The starting design was an 80-residue helical minibinder that sat against an HNH domain-containing protein from Bacillales, using its second, third and fifth helices. Every structure and binding outcome described here was computed from models of the complex, and none was measured.

Target sequence: MRKNNQKYRESGGYRSWLNSNKDKIQKYHDAKLMHRTHNITDEEWKKCKEYFNNSCAYCGLHIDDHYRKIRGINKKIDLHKEHVDHSGANDITNCIPSCLNCNSQKWVFELEDWYNVSNENYTYERLNKIYKWLRKVSSC

Starting design: QNLSKEELIQKMIPLFKEYMKRHGLTKDEFLDAAYYNPEAHMEIVMETIDALSEAKLVQEMTDAQRVALVMKAVAELANQ

On the binder's second helix, Asp28 and Asp32 met the target's Arg71 and Arg68, while Tyr35 and Tyr36 lay against its Leu100. The third helix ran from Pro38, beside the target's Tyr28 and His29, through His41 and Met42 at its Trp107, to Asp50 at its Arg15. The fifth helix, from Asp63 to Lys72, covered a patch that included the target's Trp17, Gln105, Phe109 and Trp114. Each mutant carried two swaps in the binder and was compared with the baseline, the best design up to that point.

The mutant with His41Phe and Lys72Ser reduced predicted binding. The binder's His41 had hydrogen-bonded to the target's Trp107 and Ser104 backbone, and its Lys72 had formed a salt bridge with the target's Glu120. Phenylalanine cannot make those hydrogen bonds, and serine is short and uncharged. Either loss may have mattered, but the mutant could not be placed reliably on the target.

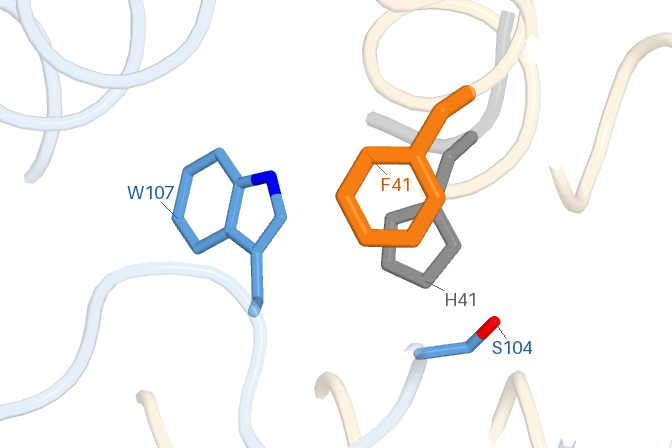
His41Phe beside the target's Ser104 and Trp107, with the old side chain gray, the new one orange and target residues blue. Each close-up shows one of several predicted models, with close polar atoms joined by dashes; the description keeps to bonds found in a majority of the models.

With Asp50Glu and Lys56Glu, computed engagement of the target was comparable to the baseline. The binder's Asp50 had paired with the target's Arg15, and the longer glutamate did not hold that salt bridge despite having the same charge. Position 56, on the fourth helix, made no lasting contact either way. The bridge therefore looked dispensable. Neither swap was kept.

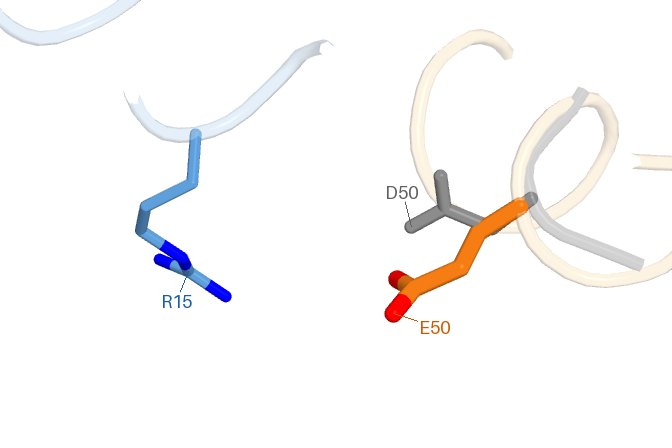
Asp50Glu shown with the target's Arg15.

When Tyr36Gln and Arg66Ser were introduced, modelled binding weakened. The binder's Tyr36 had rested on the target's Leu100, whereas its Arg66 only grazed the target's Tyr8. No dependable pose emerged. Replacing a broad ring with a polar amide plausibly left the leucine less well covered, though the serine may have contributed.

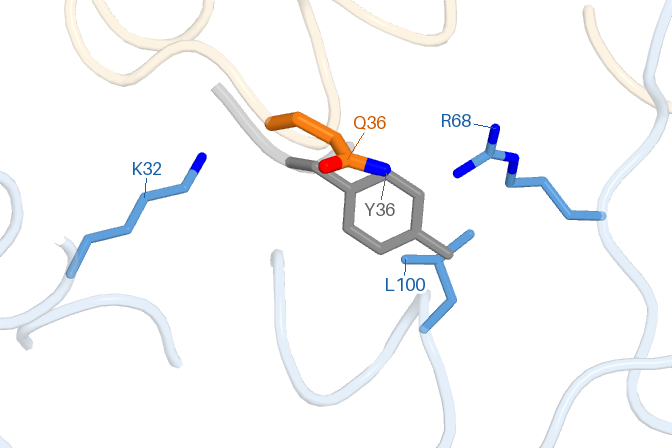
Tyr36Gln among the target's Lys32, Arg68 and Leu100.

The predicted interaction of the Asp50Asn and Asp63Gly mutant lost strength, and its placement was uncertain. Asparagine removed the charge facing the target's Arg15, while glycine removed a side chain that had lain against the target's Tyr14, Trp17 and Phe109. Since losing the Arg15 bridge had been tolerated earlier, suspicion fell more on glycine, which also tends to destabilize helices.

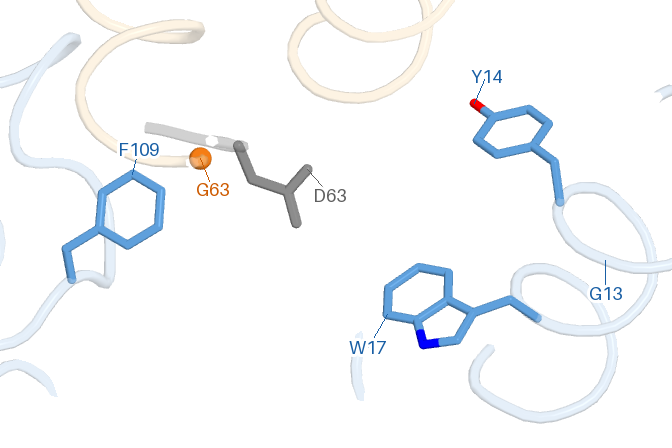
Asp63Gly with the target's Gly13, Tyr14, Trp17 and Phe109.

With Asp28Leu and Lys72Phe in place, expected binding declined sharply. The binder's Asp28 had hydrogen-bonded to the backbone of the target's Arg71, and its Lys72 had paired with the target's Glu120. Both replacements put hydrophobic groups opposite polar partners, a likely cost, but the model gave no trustworthy arrangement from which to apportion it.

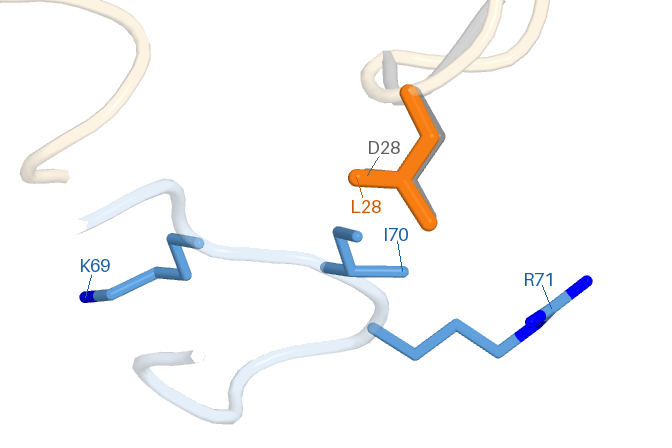
Asp28Leu, laid onto the earlier design's pose, near the target's Lys69, Ile70 and Arg71.

Tyr35Ile with Glu54Met greatly impaired predicted binding. The binder's Tyr35 had covered the target's Leu100 and Ser104 and hydrogen-bonded to its Asn101, while Glu54 sat in a binder loop without a regular partner. The mutant's pose was unresolved. Isoleucine lacks the reach, flat face and hydroxyl of tyrosine, which made position 35 the likelier cause.

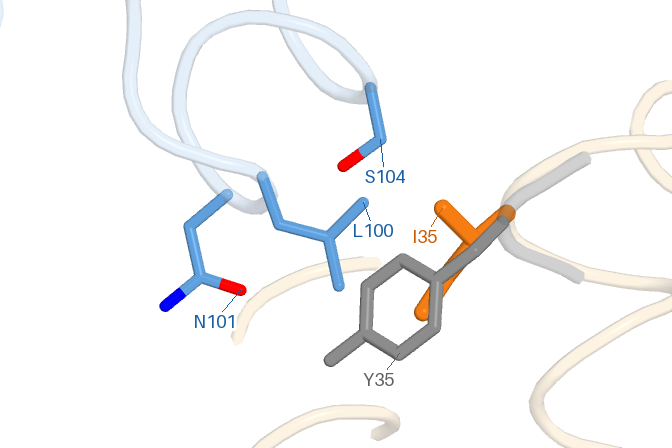
Tyr35Ile, overlaid on the earlier design's pose, with the target's Leu100, Asn101 and Ser104.

Gln65Arg and Gln80Asp did essentially nothing to computed binding. Where the binder's Gln65 had brushed the target's Ser118, arginine also brushed Asn119 and Glu120, without forming a salt bridge. The binder's last residue gave up a faint contact with the target's Lys69. Elsewhere, hydrogen bonds to the target's Arg71 and Ser104 backbones and packing against its Leu18 disappeared, with no evident net cost. The baseline stayed as it was.

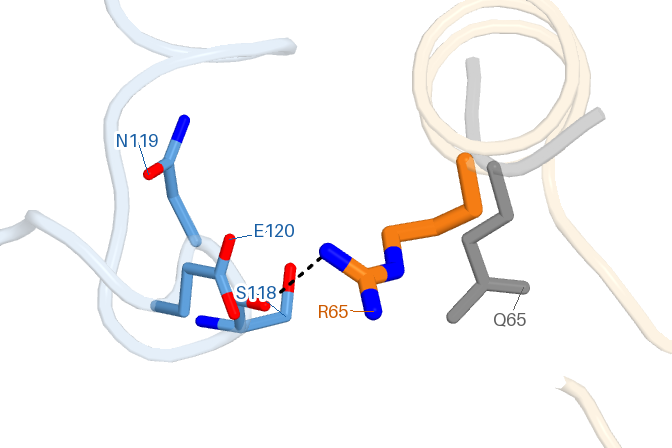
Arg65 in place of Gln65, by the target's Ser118, Asn119 and Glu120.

For Tyr35Val with His41Phe, modelled engagement fell far below the baseline, and no reliable complex was obtained. The swaps removed the binder's ring over the target's Leu100 and its polar group at the target's Ser104 and Trp107. As with isoleucine, a short, branched residue at 35 accompanied a large drop, although phenylalanine at 41 had also appeared in a weaker mutant.

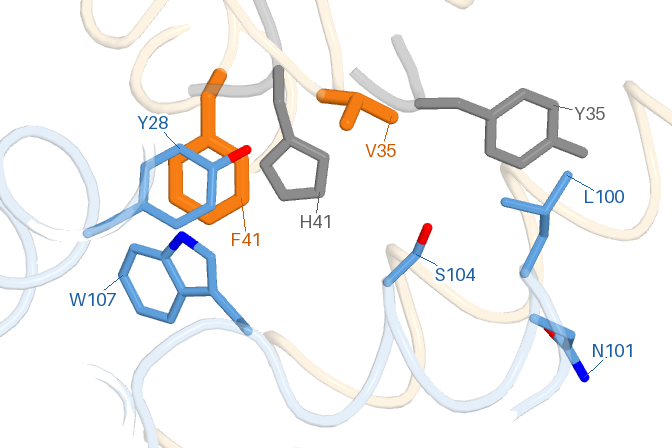
Tyr35Val and His41Phe with the target's Tyr28, Leu100, Asn101, Ser104 and Trp107.

Introducing Met42Leu and Lys72Asn left predicted binding essentially unchanged. Leucine kept methionine's contacts with the target's Leu18, Ile25 and Trp107 and added Trp17, consistent with a hydrophobic site that accepts either. Asparagine traded the salt bridge to the target's Glu120 for a hydrogen bond to its Gln105, so a charge at 72 did not appear essential. The binder's Tyr35 also lost its bond to the target's Asn101. These swaps were not carried forward.

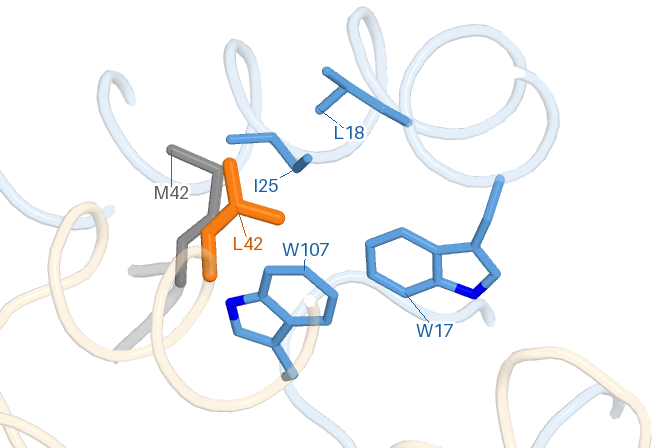
Met42Leu amid the target's Trp17, Leu18, Ile25 and Trp107.

The computed interaction of the His41Lys and Lys56Glu mutant gained a great deal of strength, and it became the baseline. The binder's Lys41 kept the hydrogen bond to the target's Ser104 backbone and still lay along its Trp107, though it no longer hydrogen-bonded to that ring. The bond from the binder's Tyr35 to the target's Asn101 also went, and Glu56 remained out of contact.

Lys56Glu had already appeared in a neutral mutant, which pointed toward Lys41 without isolating it. Lysine can lay its hydrocarbon stem on an aromatic ring while donating a hydrogen bond from its charged tip. That may suit this site, but the contacts alone did not explain so large a gain.

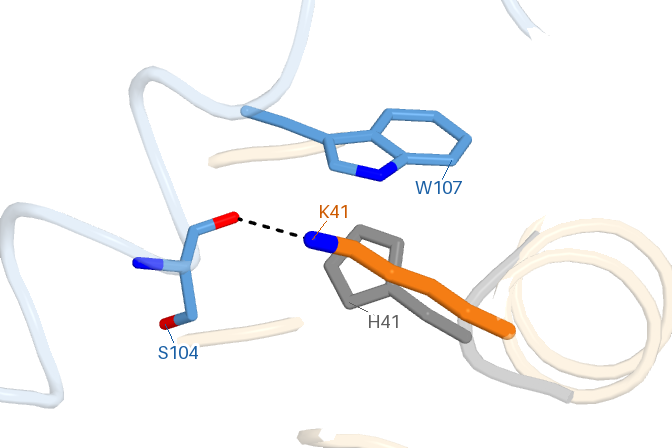
His41Lys next to the target's Ser104 and Trp107.

When Tyr35Phe and Glu60Thr were added to this baseline, expected binding declined. Phenylalanine covered the target's Leu100 and Ser104 as tyrosine had, and position 60 on the binder's fourth helix stayed clear of the target. Because the hydrogen bond to the target's Asn101 was already absent, the contacts offered no explanation. Threonine's poorer fit in helices or the missing tyrosine hydroxyl could have been responsible.

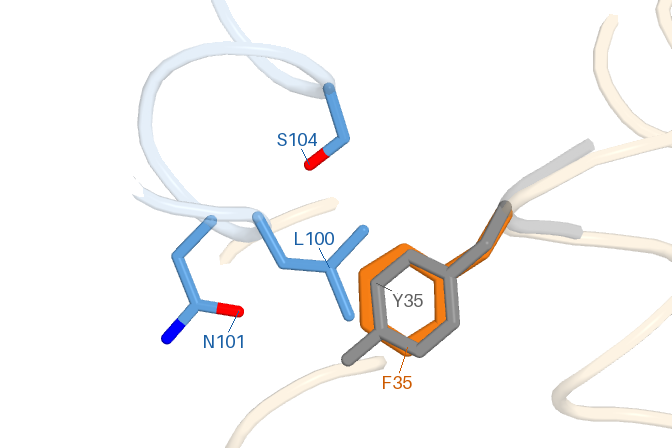
Tyr35Phe with the target's Leu100, Asn101 and Ser104.

Glu60Asp with Lys72Tyr impaired modelled binding. In this baseline the binder's Lys72 both leaned on the target's Gln105 and paired with its Glu120, and tyrosine retained only the packing. Unlike asparagine earlier, it supplied no replacement hydrogen bond, which may account for the difference. Asp60 had no target partner, but aspartate favors helices less than glutamate and could have shared the blame.

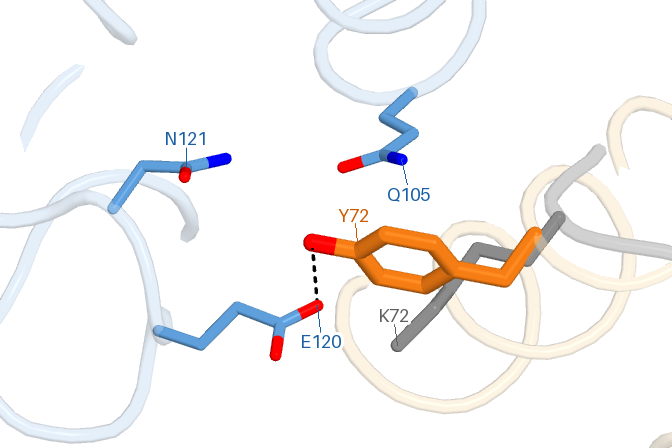
Lys72Tyr near the target's Gln105, Glu120 and Asn121.

Pro38Tyr and Glu54Asp improved predicted binding, and both were carried into a new baseline. The binder's Pro38 had touched the target's Tyr28 and His29, and tyrosine kept those contacts while extending to its Lys32. Loop position 54 remained unengaged. The broader cover of an aromatic ring on this target helix was the most natural explanation, though the two swaps were not separated.

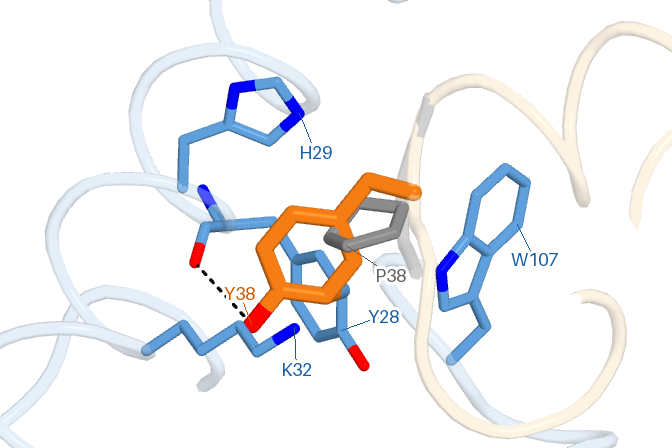
Pro38Tyr with the target's Tyr28, His29, Lys32 and Trp107.

With Met42Leu and Ser53Asp, computed engagement was on a par with the baseline, which was retained. Leucine matched methionine's contacts with the target's Trp17, Leu18, Ile25 and Trp107. Asp53 skimmed the target's Asn5, Tyr8 and Arg9, where serine had made no lasting contact. The binder's Tyr38 gained contact with the target's Ile25, while its Asp63 lost a hydrogen bond it had by then formed with the target's Trp17. Leucine again seemed an acceptable alternative at 42.

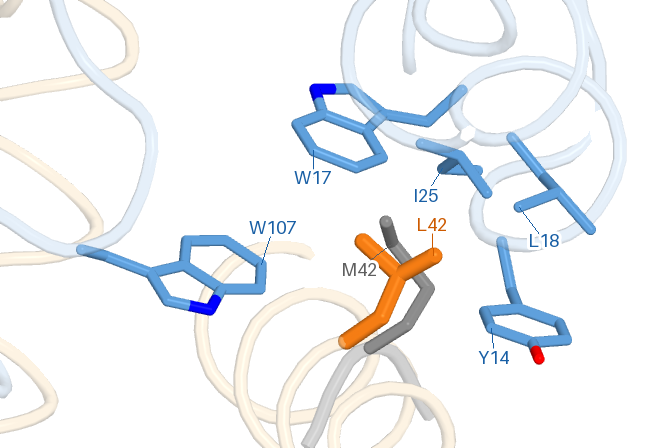
Met42Leu surrounded by the target's Tyr14, Trp17, Leu18, Ile25 and Trp107.

Once Asp32Tyr and Ala51Gln were introduced, predicted binding was much weaker. The binder's Asp32 had formed a salt bridge with the target's Arg68, which tyrosine only grazed, and its Met42 slipped off the target's Trp107. Position 51, on the third helix, engaged the target in neither form. The lost charge pair was a reasonable suspect, but a larger residue at 51 might also have disturbed the binder itself.

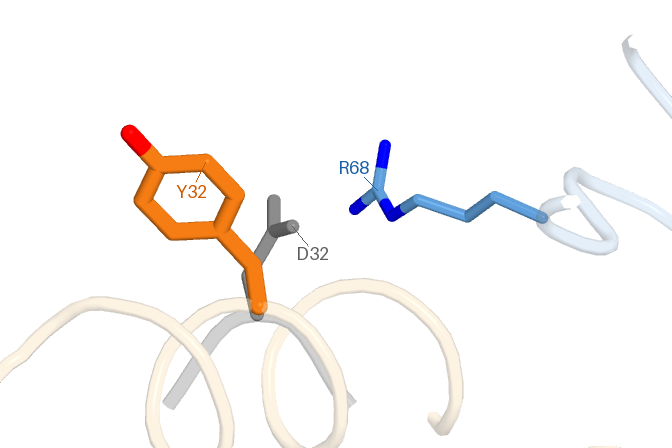
Asp32Tyr opposite the target's Arg68.

The modelled interaction of the Lys5Val and Gln65Ser mutant lost much of its strength, and its position on the target was uncertain. In this baseline the binder's Gln65 hydrogen-bonded to the target's Ser118, which a short serine might not reach. Lys5, on the first helix, had no target partner. Both new residues are poorer helix formers, so an effect on the fold was also possible.

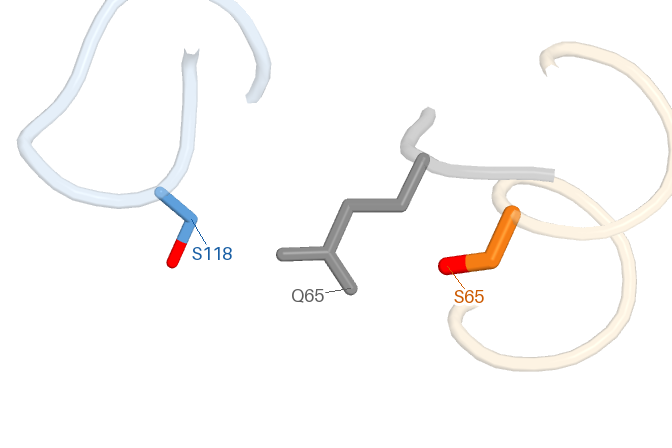
Gln65Ser, superposed on the earlier design's pose, with the target's Ser118.

On adding Leu31His and Ala51Leu, expected binding dropped steeply. Histidine pressed against the target's Arg68, which the binder's Leu31 had scarcely reached, and position 51 still made no contact, so the interface did not explain the drop. Both mutants that enlarged Ala51 fared much worse, hinting that the binder needed a small residue there, although replacing Leu31 could also have upset its internal packing.

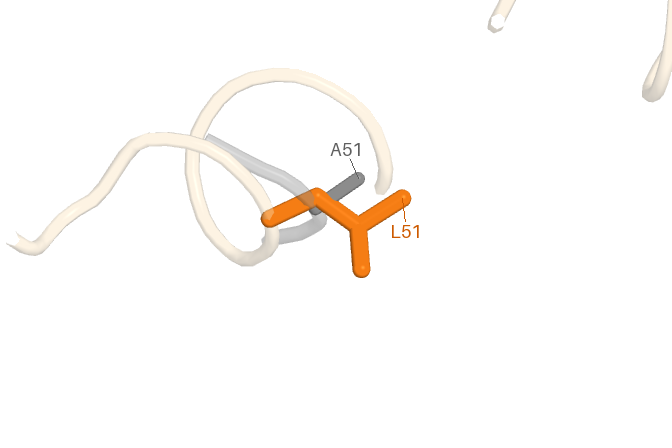
Ala51Leu, with no target residue close enough to be drawn.

Asp63Glu with Ala75Lys severely impaired predicted binding. Glutamate kept the hydrogen bond to the target's Trp17 and the contact with its Phe109, but no longer rested against the Trp17 ring. Lysine lay against the target's Asn101, which alanine had only skirted, and the binder's Lys72 came away from the target's Gln105. The longer side chains may have crowded the fifth helix, though these modest changes did not clearly account for so large a loss.

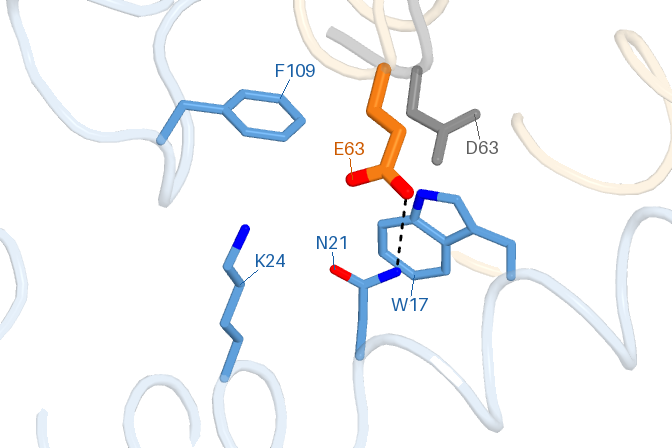
Asp63Glu with the target's Trp17, Asn21, Lys24 and Phe109.

The best design overall carried Pro38Tyr, His41Lys, Glu54Asp and Lys56Glu. It was predicted to bind far better than the start, with a confidently modelled interface.

Final design: QNLSKEELIQKMIPLFKEYMKRHGLTKDEFLDAAYYNYEAKMEIVMETIDALSDAELVQEMTDAQRVALVMKAVAELANQ

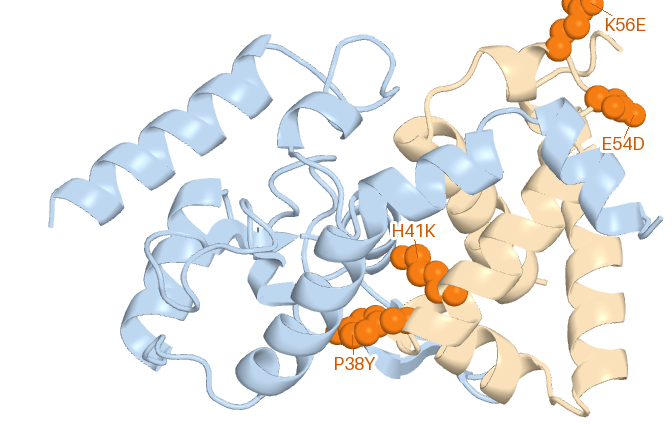
The whole final complex, with the target pale blue, the binder pale orange and the side chains that differ from the start as orange spheres.

Since swaps always came in pairs, the preferences at single positions remained inferences. The predictions favored a binder with tyrosine at 35 and 36 over the target's Leu100, and another at 38 across its Tyr28, His29 and Lys32. They favored lysine at 41, spanning the target's Trp107 and Ser104 backbone, and methionine or leucine at 42 in the hydrophobic site around its Trp17, Leu18 and Ile25. The binder's Ala64, Val67, Ala68 and Met71, never varied, provided nonpolar cover over the target's Gln105, Phe109 and Trp114.

Around that packing, the models favored aspartates at binder positions 28 and 32 for the target's Arg71 backbone and Arg68, and at 63 for its Trp17. A long polar residue suited 65, near the target's Ser118, and lysine or asparagine suited 72, near its Glu120 and Gln105. The bridge to the target's Arg15 appeared optional. The changes to avoid, on these predictions, were short branched residues at 35, phenylalanine at 41, aromatics at 72, loss of the acids at 28 and 32, glycine or glutamate at 63, serine at 65, and added bulk at 51.